Side-chain changes in a minibinder against an Armatimonadota nucleotidyltransferase

A tyrosine on a loop, just past a proline and an arginine, is the landmark of this site on a nucleotidyltransferase family protein from Armatimonadota. Nearby, helices and strands present aromatic and aliphatic side chains to a minibinder of 78 residues. All structures and outcomes described here are model predictions, and none comes from an experiment.

Target sequence: MNSDFKELLSLLEKHRVRYLVVGGYAVMYYTEPRYTKDLYIVVGVSELDIEGLSSALAEFGYPLTESQVEQWREPDRMITLGVPPSRIVLLNQLAGVDFEAAWERRQTVNVGGQSVSFVSSDDLILAKRAAGRPQDHLDLPKLEQAAKRQR

Starting binder sequence: QRKELAEEVKRKLSEIEAAEDLSDEELSYRLQKAYEELREKFGITSPEEIQELRLFIIMFLMFGRFDADLGLTDAESQ

Structure prediction before any mutation:
Amino acid sequence: MNSDFKELLSLLEKHRVRYLVVGGYAVMYYTEPRYTKDLYIVVGVSELDIEGLSSALAEFGYPLTESQVEQWREPDRMITLGVPPSRIVLLNQLAGVDFEAAWERRQTVNVGGQSVSFVSSDDLILAKRAAGRPQDHLDLPKLEQAAKRQR
Amino acid sequence: QRKELAEEVKRKLSEIEAAEDLSDEELSYRLQKAYEELREKFGITSPEEIQELRLFIIMFLMFGRFDADLGLTDAESQ
Repeated sequence: MNSDFKELLSLLEKHRVRYLVVGGYAVMYYTEPRYTKDLYIVVGVSELDIEGLSSALAEFGYPLTESQVEQWREPDRMITLGVPPSRIVLLNQLAGVDFEAAWERRQTVNVGGQSVSFVSSDDLILAKRAAGRPQDHLDLPKLEQAAKRQR
Repeated sequence: QRKELAEEVKRKLSEIEAAEDLSDEELSYRLQKAYEELREKFGITSPEEIQELRLFIIMFLMFGRFDADLGLTDAESQ
């Protein structure tokens, strides 16, 4: 149960913010269930995305300062909302993958009237290879096997 | 049958979430076991059915519950 995740994704959709679910939930979408707590999403950095994100976060109860808005245009920025097990991590960059291209390849599902956009499996693989964190090395074989079955 | 699947997903995942003092690894093991049991019980074998089950599980974990009474529309490759 995590109403904060649903509320934030709803607000991002309402304000036309481009976002991609990444991390553990995206891995689960393509491979198999595993327990994950945090929601990781990559958010676009166009002027419309930045304006929409600022509006969505203000409604969510986390208004951005002018400085935070300006910094979202800079590479490698992150906004963390809440604490575990309800933590949401907003990233403005997907390692090793151009966001504009990844957005065009996205997988969007509609569940219970809620739209959710996931990064593609190919882009998820590229991003995990580029990031190379311990969990990425555990996820990659399953993602690569799943991608081969789809081809 | 979809309604029955959603209710059984909710039941199994609620039991896992109610468990206390489990590591993330133990929670993942129980989740994987629940996933395997659900596939066997409901005869889930096609890629489309498997994806639907994954989505039920993801929505429960992400949103805290899955409302089987609202009906689901899965958008494959939209």

In the starting model, binder helix 2 lies along the target loop from E32 to K37, while helix 3 runs across target Y29, M28 and Y25 toward F5, L9 and V111. Both chains have a Y35. Each mutant is compared with the parent sequence, meaning the best design up to that point.

L31V+I57S is disfavored by the calculation, and the parent sequence is kept. Binder V31 still touches target P33 and R34 and adds target Y35, while S57 stays against P33. Elsewhere, binder L55 loses target V109. Both new side chains are smaller and serine is polar, so the proline may be less well covered, although the two changes cannot be separated.

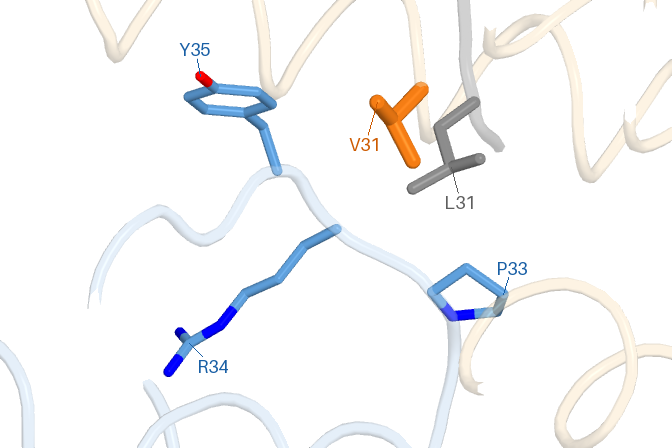
L31V beside target P33, R34 and Y35, with the old side chain in gray, the new one in orange and target residues in blue. Throughout, dashed lines are the polar contacts of just the one model drawn; the text goes by what most predictions agree on, which may be fewer bonds.

M62Y is predicted to be severely damaging and is discarded. The methionine rests against target Y25 and L39. Tyrosine keeps Y25, trades L39 for M28 and T36, and hydrogen bonds to the target backbone at R34 and T36. The binder shifts, and its L61 leaves target Y25 and M28. The rigid ring probably does not fit where methionine does, and the new hydrogen bonds appear not to compensate.

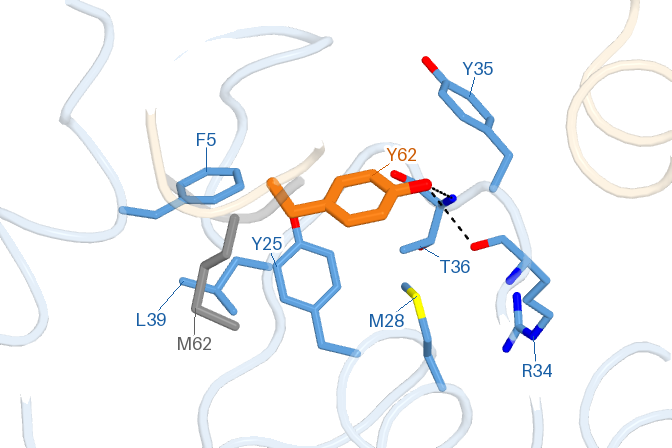
M62Y with target F5, Y25, M28, R34, T36 and L39.

The L27K mutant is expected to be a stronger binder and becomes the parent sequence. Like leucine, the lysine in helix 2 lies against target Y35. In addition, E17 in binder helix 1 now touches and hydrogen bonds to that tyrosine, and binder M59 reaches target G112. Lysine may suit this edge because its methylene groups can cover a ring while its charged tip stays in water.

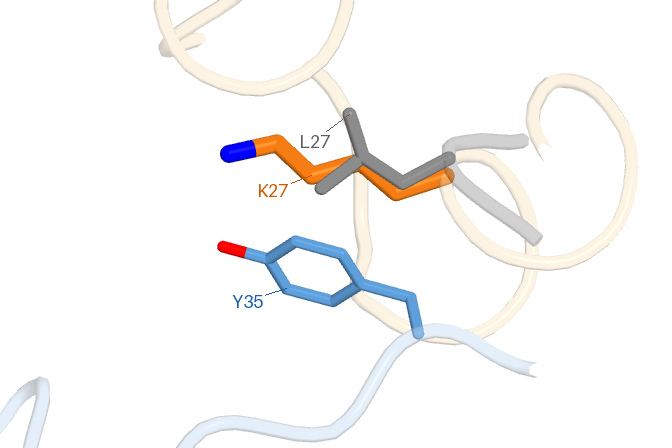
L27K next to target Y35.

The calculation strongly disfavors Y35M+L55M+I58V+L61Y, and none of these changes is kept. Binder M35 still meets target P33, and the shorter V58 still meets M28 and Y29, but position 55 moves from target Y29 to V109. Binder Y61 retains the packing partners of leucine while losing its backbone hydrogen bonds to target N2 and Y25, and binder R54 loses its bond to the Y29 backbone. Helix 3 seems less well seated, though no single change can be blamed.

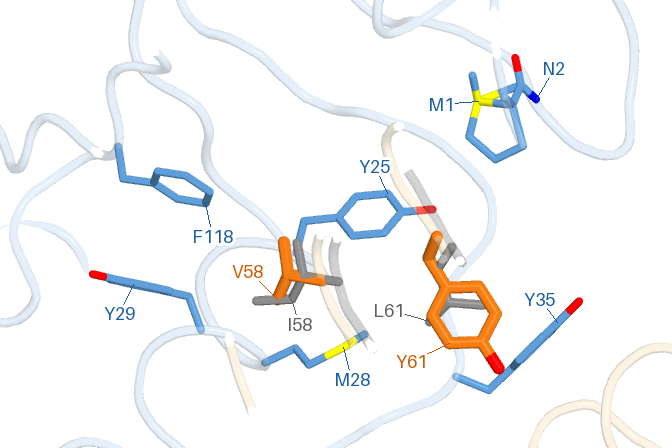
L61Y and I58V among target N2, Y25, M28, Y29 and Y35.

With M62L, the design is expected to be a weaker binder, so methionine stays. Leucine keeps target F5 and Y25 and adds L39, but the neighboring binder L61 loses its backbone hydrogen bond to Y25 and its contact with target Y35. Since both side chains are hydrophobic, shape is the likelier cause: a branched residue may be unable to settle here without disturbing its neighbor.

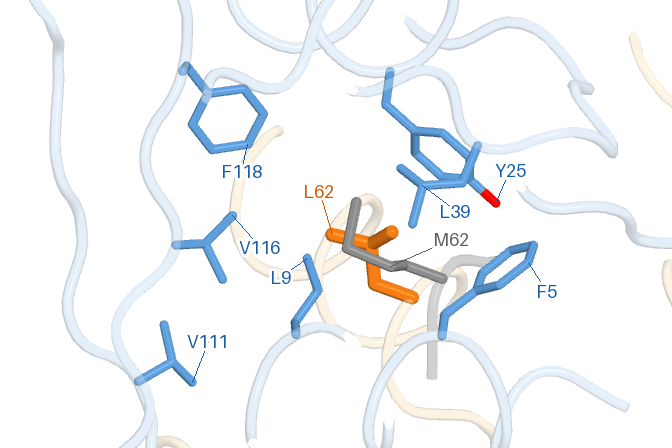
M62L surrounded by target F5, L9, Y25, L39, V111, V116 and F118.

S28T+L55I is favored by the calculation, and both changes enter the parent sequence. In helix 2, threonine preserves the hydrogen bond from serine to the backbone of target Y35 and adds packing against R34. In helix 3, isoleucine spans target Y29 and V109, where leucine touches only Y29. Binder Q32 also gains a hydrogen bond to target E32. Either change could help by extending nonpolar contact while preserving existing interactions.

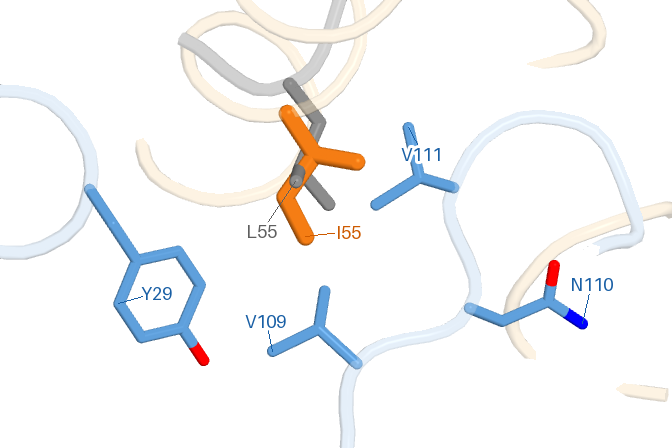
L55I with target Y29, V109, N110 and V111.

I57F is predicted to be tolerated, with no clear gain, and the parent sequence stands. Either side chain in helix 3 rests on target P33. Binder Y35 picks up target E32, but binder L31 loses P33 and binder E17 leaves target Y35. Aromatic rings often pair well with proline, and any such benefit may be offset by these losses.

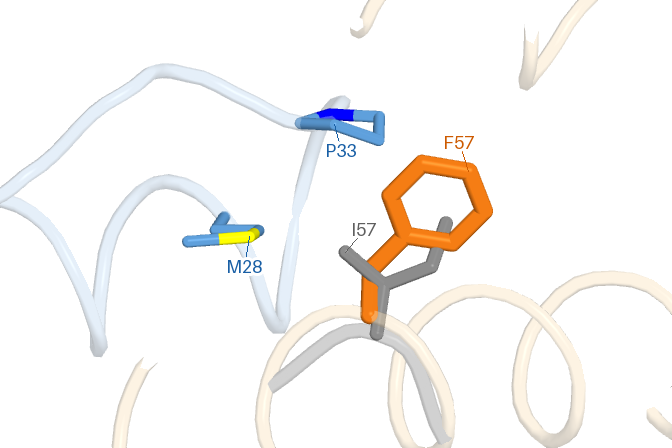
I57F near target M28 and P33.

Q1S+F63Y leaves the prediction essentially unchanged and is not adopted. Binder position 1 has no lasting contact with the target in either form. At the end of helix 3, F63 touches target K6, L9, V111 and Q114, whereas tyrosine keeps K6 and V111 and hydrogen bonds to the V111 backbone. This looks like an even exchange of packing for a polar interaction.

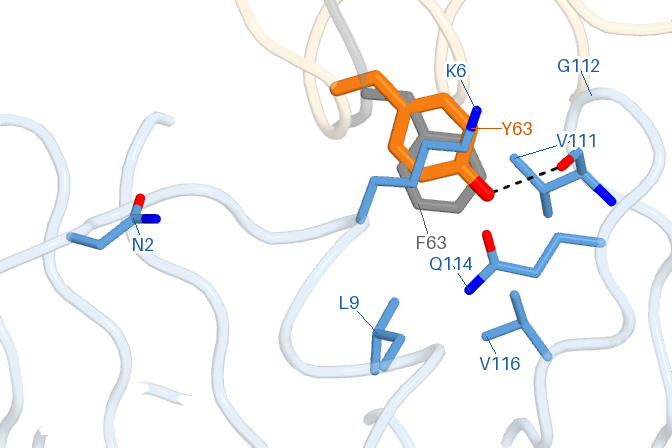
F63Y with target K6, L9, V111, G112, Q114 and V116.

T28V+M62I is expected to give a much weaker binder and is set aside. Valine resembles threonine in shape but has no hydroxyl, so although it touches target Y35, the hydrogen bond to that residue's backbone disappears, as does the R34 contact. Binder E17 and D24 also lose that tyrosine. Binder I62 still meets target F5 and Y25, but it is branched, like the leucine tried earlier. Both changes are plausible contributors.

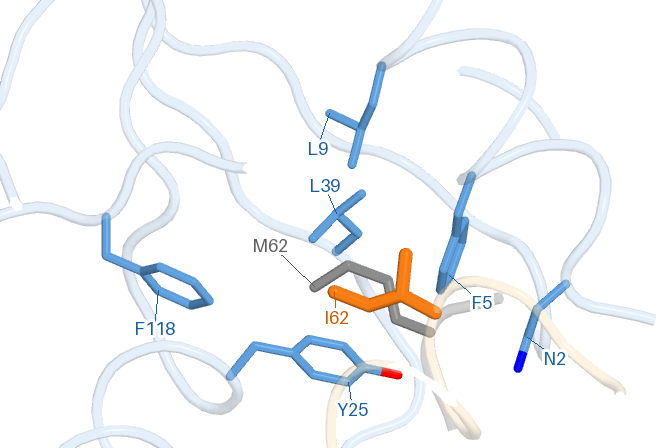
M62I among target F5, L9, Y25, L39 and F118.

E17M+I57F+F63Y+R65P is predicted to be advantageous, and the whole set is carried forward. Binder M17 lies against target Y35 without the hydrogen bond of glutamate, and F57 covers target P33 as binder L31 withdraws from it. Y63 again exchanges target L9 and Q114 for a bond to the V111 backbone. Position 65, in the loop after helix 3, makes no persistent target contact before or after, though proline may stiffen that loop. The earlier neutral results with I57F and F63Y suggest a role for E17M, R65P or the combination, but the contacts do not settle which.

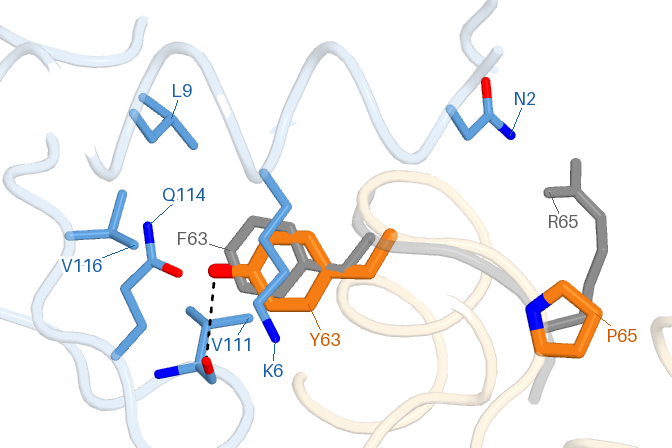
F63Y and R65P, shown with target K6, L9, V111 and Q114.

The calculation neither favors nor disfavors K3R+L31I, so the parent sequence is retained. Position 3 in binder helix 1 does not engage the target as either lysine or arginine. Isoleucine at 31 adds target P33 to the R34 and Y35 contacts of leucine, while binder L61 loses its backbone hydrogen bond to target N2. These differences may be small, or they may cancel.

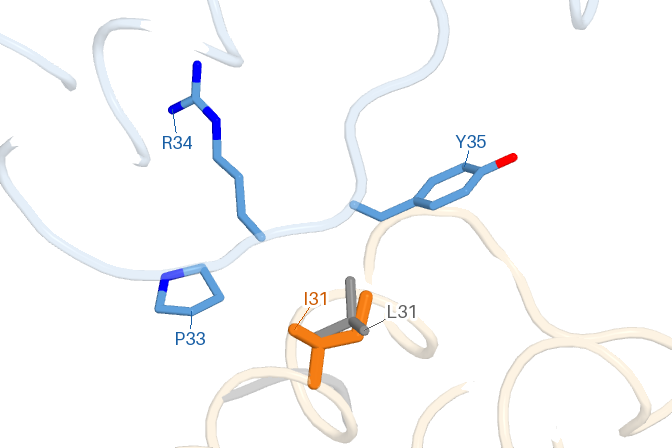
L31I against target P33, R34 and Y35.

Q51F+F57V+L61M+G71A is predicted to be highly damaging and is dropped. Binder F51 still touches target Y29 but cannot reproduce the hydrogen bond from glutamine to its backbone. V57 offers target P33 a smaller surface, and M61 keeps only M28, losing the Y25 packing and the backbone bonds to N2 and Y25. Binder R54 moves from target T31 to the M28 backbone, while loop position 71 only grazes target G112 either way. The cost probably arises along helix 3, perhaps from several changes.

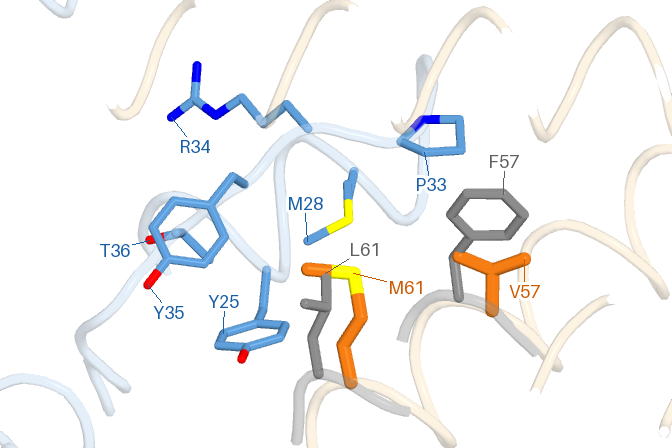
L61M and F57V with target Y25, M28, P33 and Y35.

Q32Y+Q51R+F57L+G71Q is strongly disfavored by the calculation, leaving the parent sequence in place. Binder Q32 hydrogen bonds to target E32 and the P33 backbone, whereas tyrosine merely leans on E32. R51 touches target Y29 without bonding to its backbone, and binder R54 again loses target T31. L57 remains on P33, and position 71 gives up its faint contact with target G112. Loss of the glutamine hydrogen bonds is a reasonable explanation, although neither replacement is tested alone.

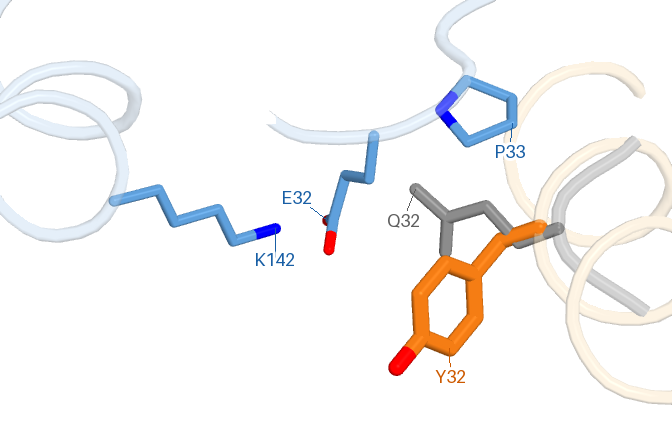
Q32Y near target E32, P33 and K142.

The L31I+M59V mutant is expected to bind about as well as the parent sequence, which is kept. Binder I31 again adds target P33, and valine at 59 in helix 3 meets target V111 and G112 just as methionine does. At least in this pairing, a short branched side chain seems sufficient at 59.

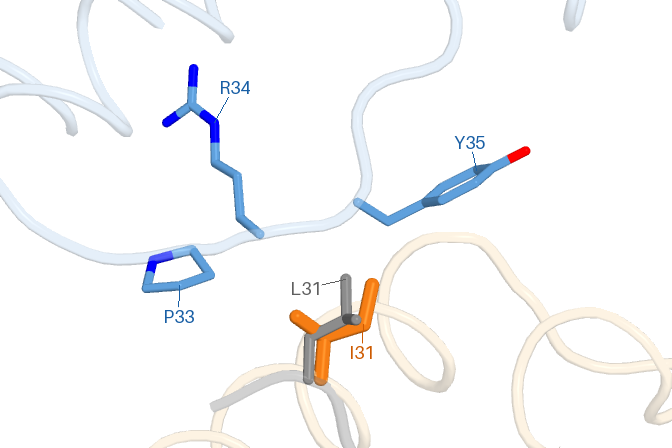
L31I alongside target loop residues P33, R34 and Y35.

F57L is predicted to be damaging, and phenylalanine is retained. Both residues touch target P33 and no other contact changes, so the contacts alone do not explain the result. The flat ring may cover proline better than leucine does. However, isoleucine performs about as well as phenylalanine in an earlier parent sequence, which suggests that shape and context matter more than aromaticity itself.

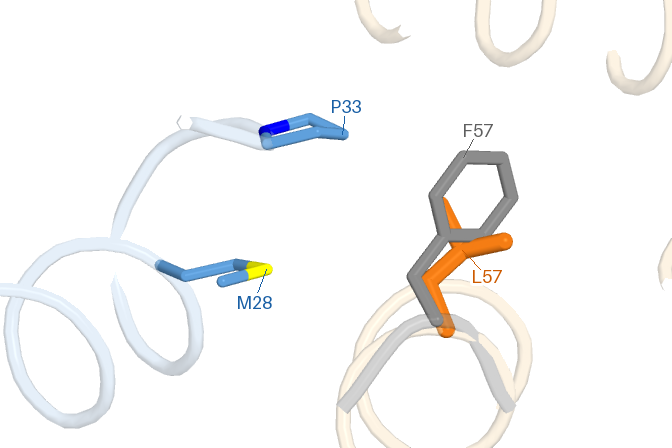
F57L beside target M28 and P33.

For E8D+L31I, the expectation is a weaker binder, and neither change is taken up. Binder I31 touches target P33, R34 and Y35, as in the two neutral mutants that contain it, and position 8 has no stable target contact as either acid. Suspicion therefore falls on E8D. Aspartate is a poorer helix former than glutamate and could destabilize helix 1, but this is an inference that the interface contacts cannot confirm.

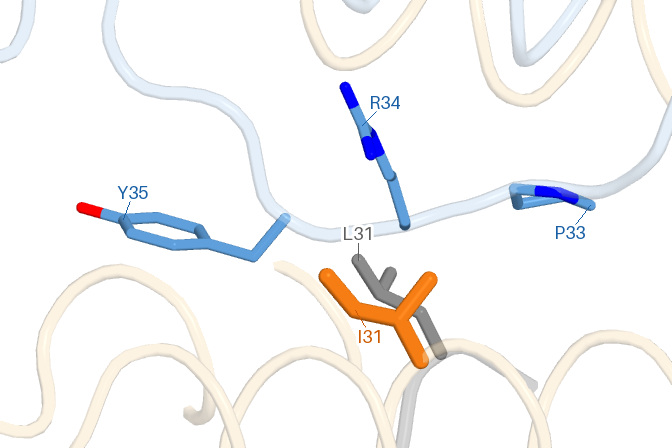
L31I and the neighboring target residues P33, R34 and Y35.

E48K+L70Q is predicted to be tolerated without benefit and is not carried forward. Neither position 48 in binder helix 3 nor loop position 70 holds a target contact before or after, and the only addition is binder R54 touching target Y29. The charge reversal and the added polarity probably matter little because they lie outside the interface.

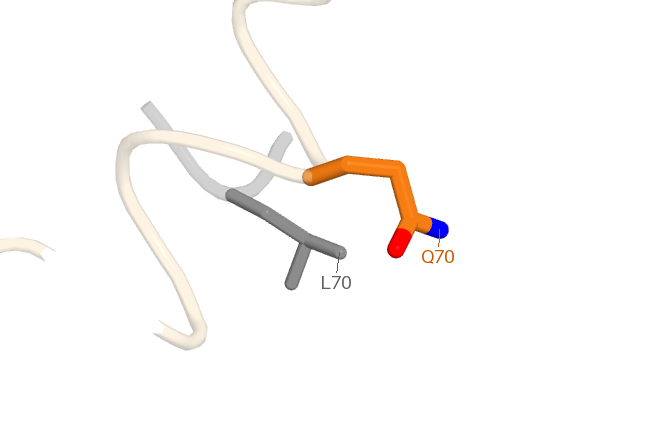
L70Q, with no target residue near enough to be drawn.

K3R makes no appreciable difference to the calculation, and lysine stays. Neither side chain engages the target from this helix 1 position, although binder Q32 gains some packing against target E32. A neutral result is consistent with exchanging one positive residue for another outside the binding surface.

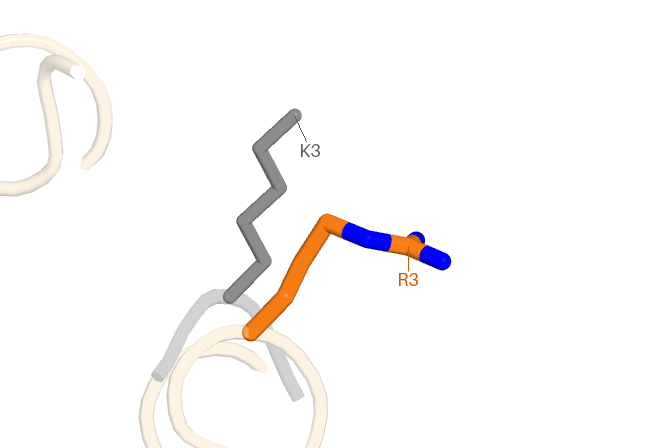
K3R, with no target residue within drawing range.

The best design overall carries E17M+L27K+S28T+L55I+I57F+F63Y+R65P. The calculation strongly favors it over the starting design, and its interface is predicted with confidence.

Final binder sequence: QRKELAEEVKRKLSEIMAAEDLSDEEKTYRLQKAYEELREKFGITSPEEIQELRIFFIMFLMYGPFDADLGLTDAESQ

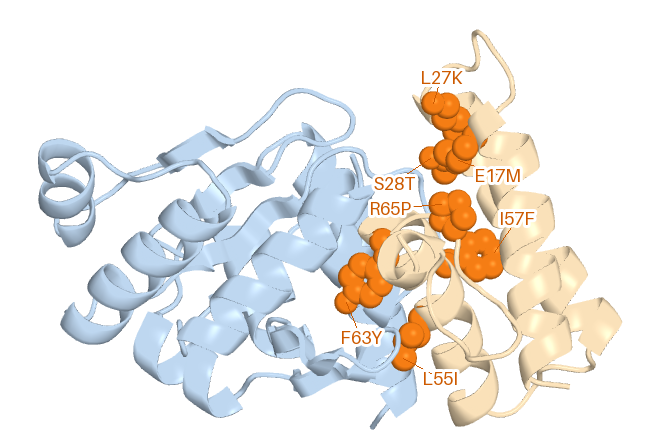
The final complex, with the target in pale blue, the binder in pale orange and the side chains that differ from the start as orange spheres.

Along the target loop, the predictions favor nonpolar cover combined with well-placed hydrogen bonds. Binder M17, D24, K27 and L31 surround target Y35, with lysine preferred to leucine at 27, and D24 forms a salt bridge with target K37. A small hydroxyl residue at binder 28 and glutamine at 32 bond to the loop backbone. Target P33 is best matched by phenylalanine at 57, or by isoleucine in an earlier background, while every mutant with leucine, valine or serine there is disfavored.

Along binder helix 3, the predictions favor Q51 and R54 for bonding to the target backbone at Y29 and T31, and aliphatic I55, I58 and L61 for covering target Y25, M28, Y29 and V109. The clearest preference is for flexible, unbranched methionine at 62, against target F5, L9 and Y25. Binder position 59 appears to accept methionine or valine, and 63 either phenylalanine or tyrosine. The predictions argue against rings or branches at 62 and, on the evidence of combined changes, against replacing L61 or removing the hydrogen-bonding groups at 28, 32 and 51.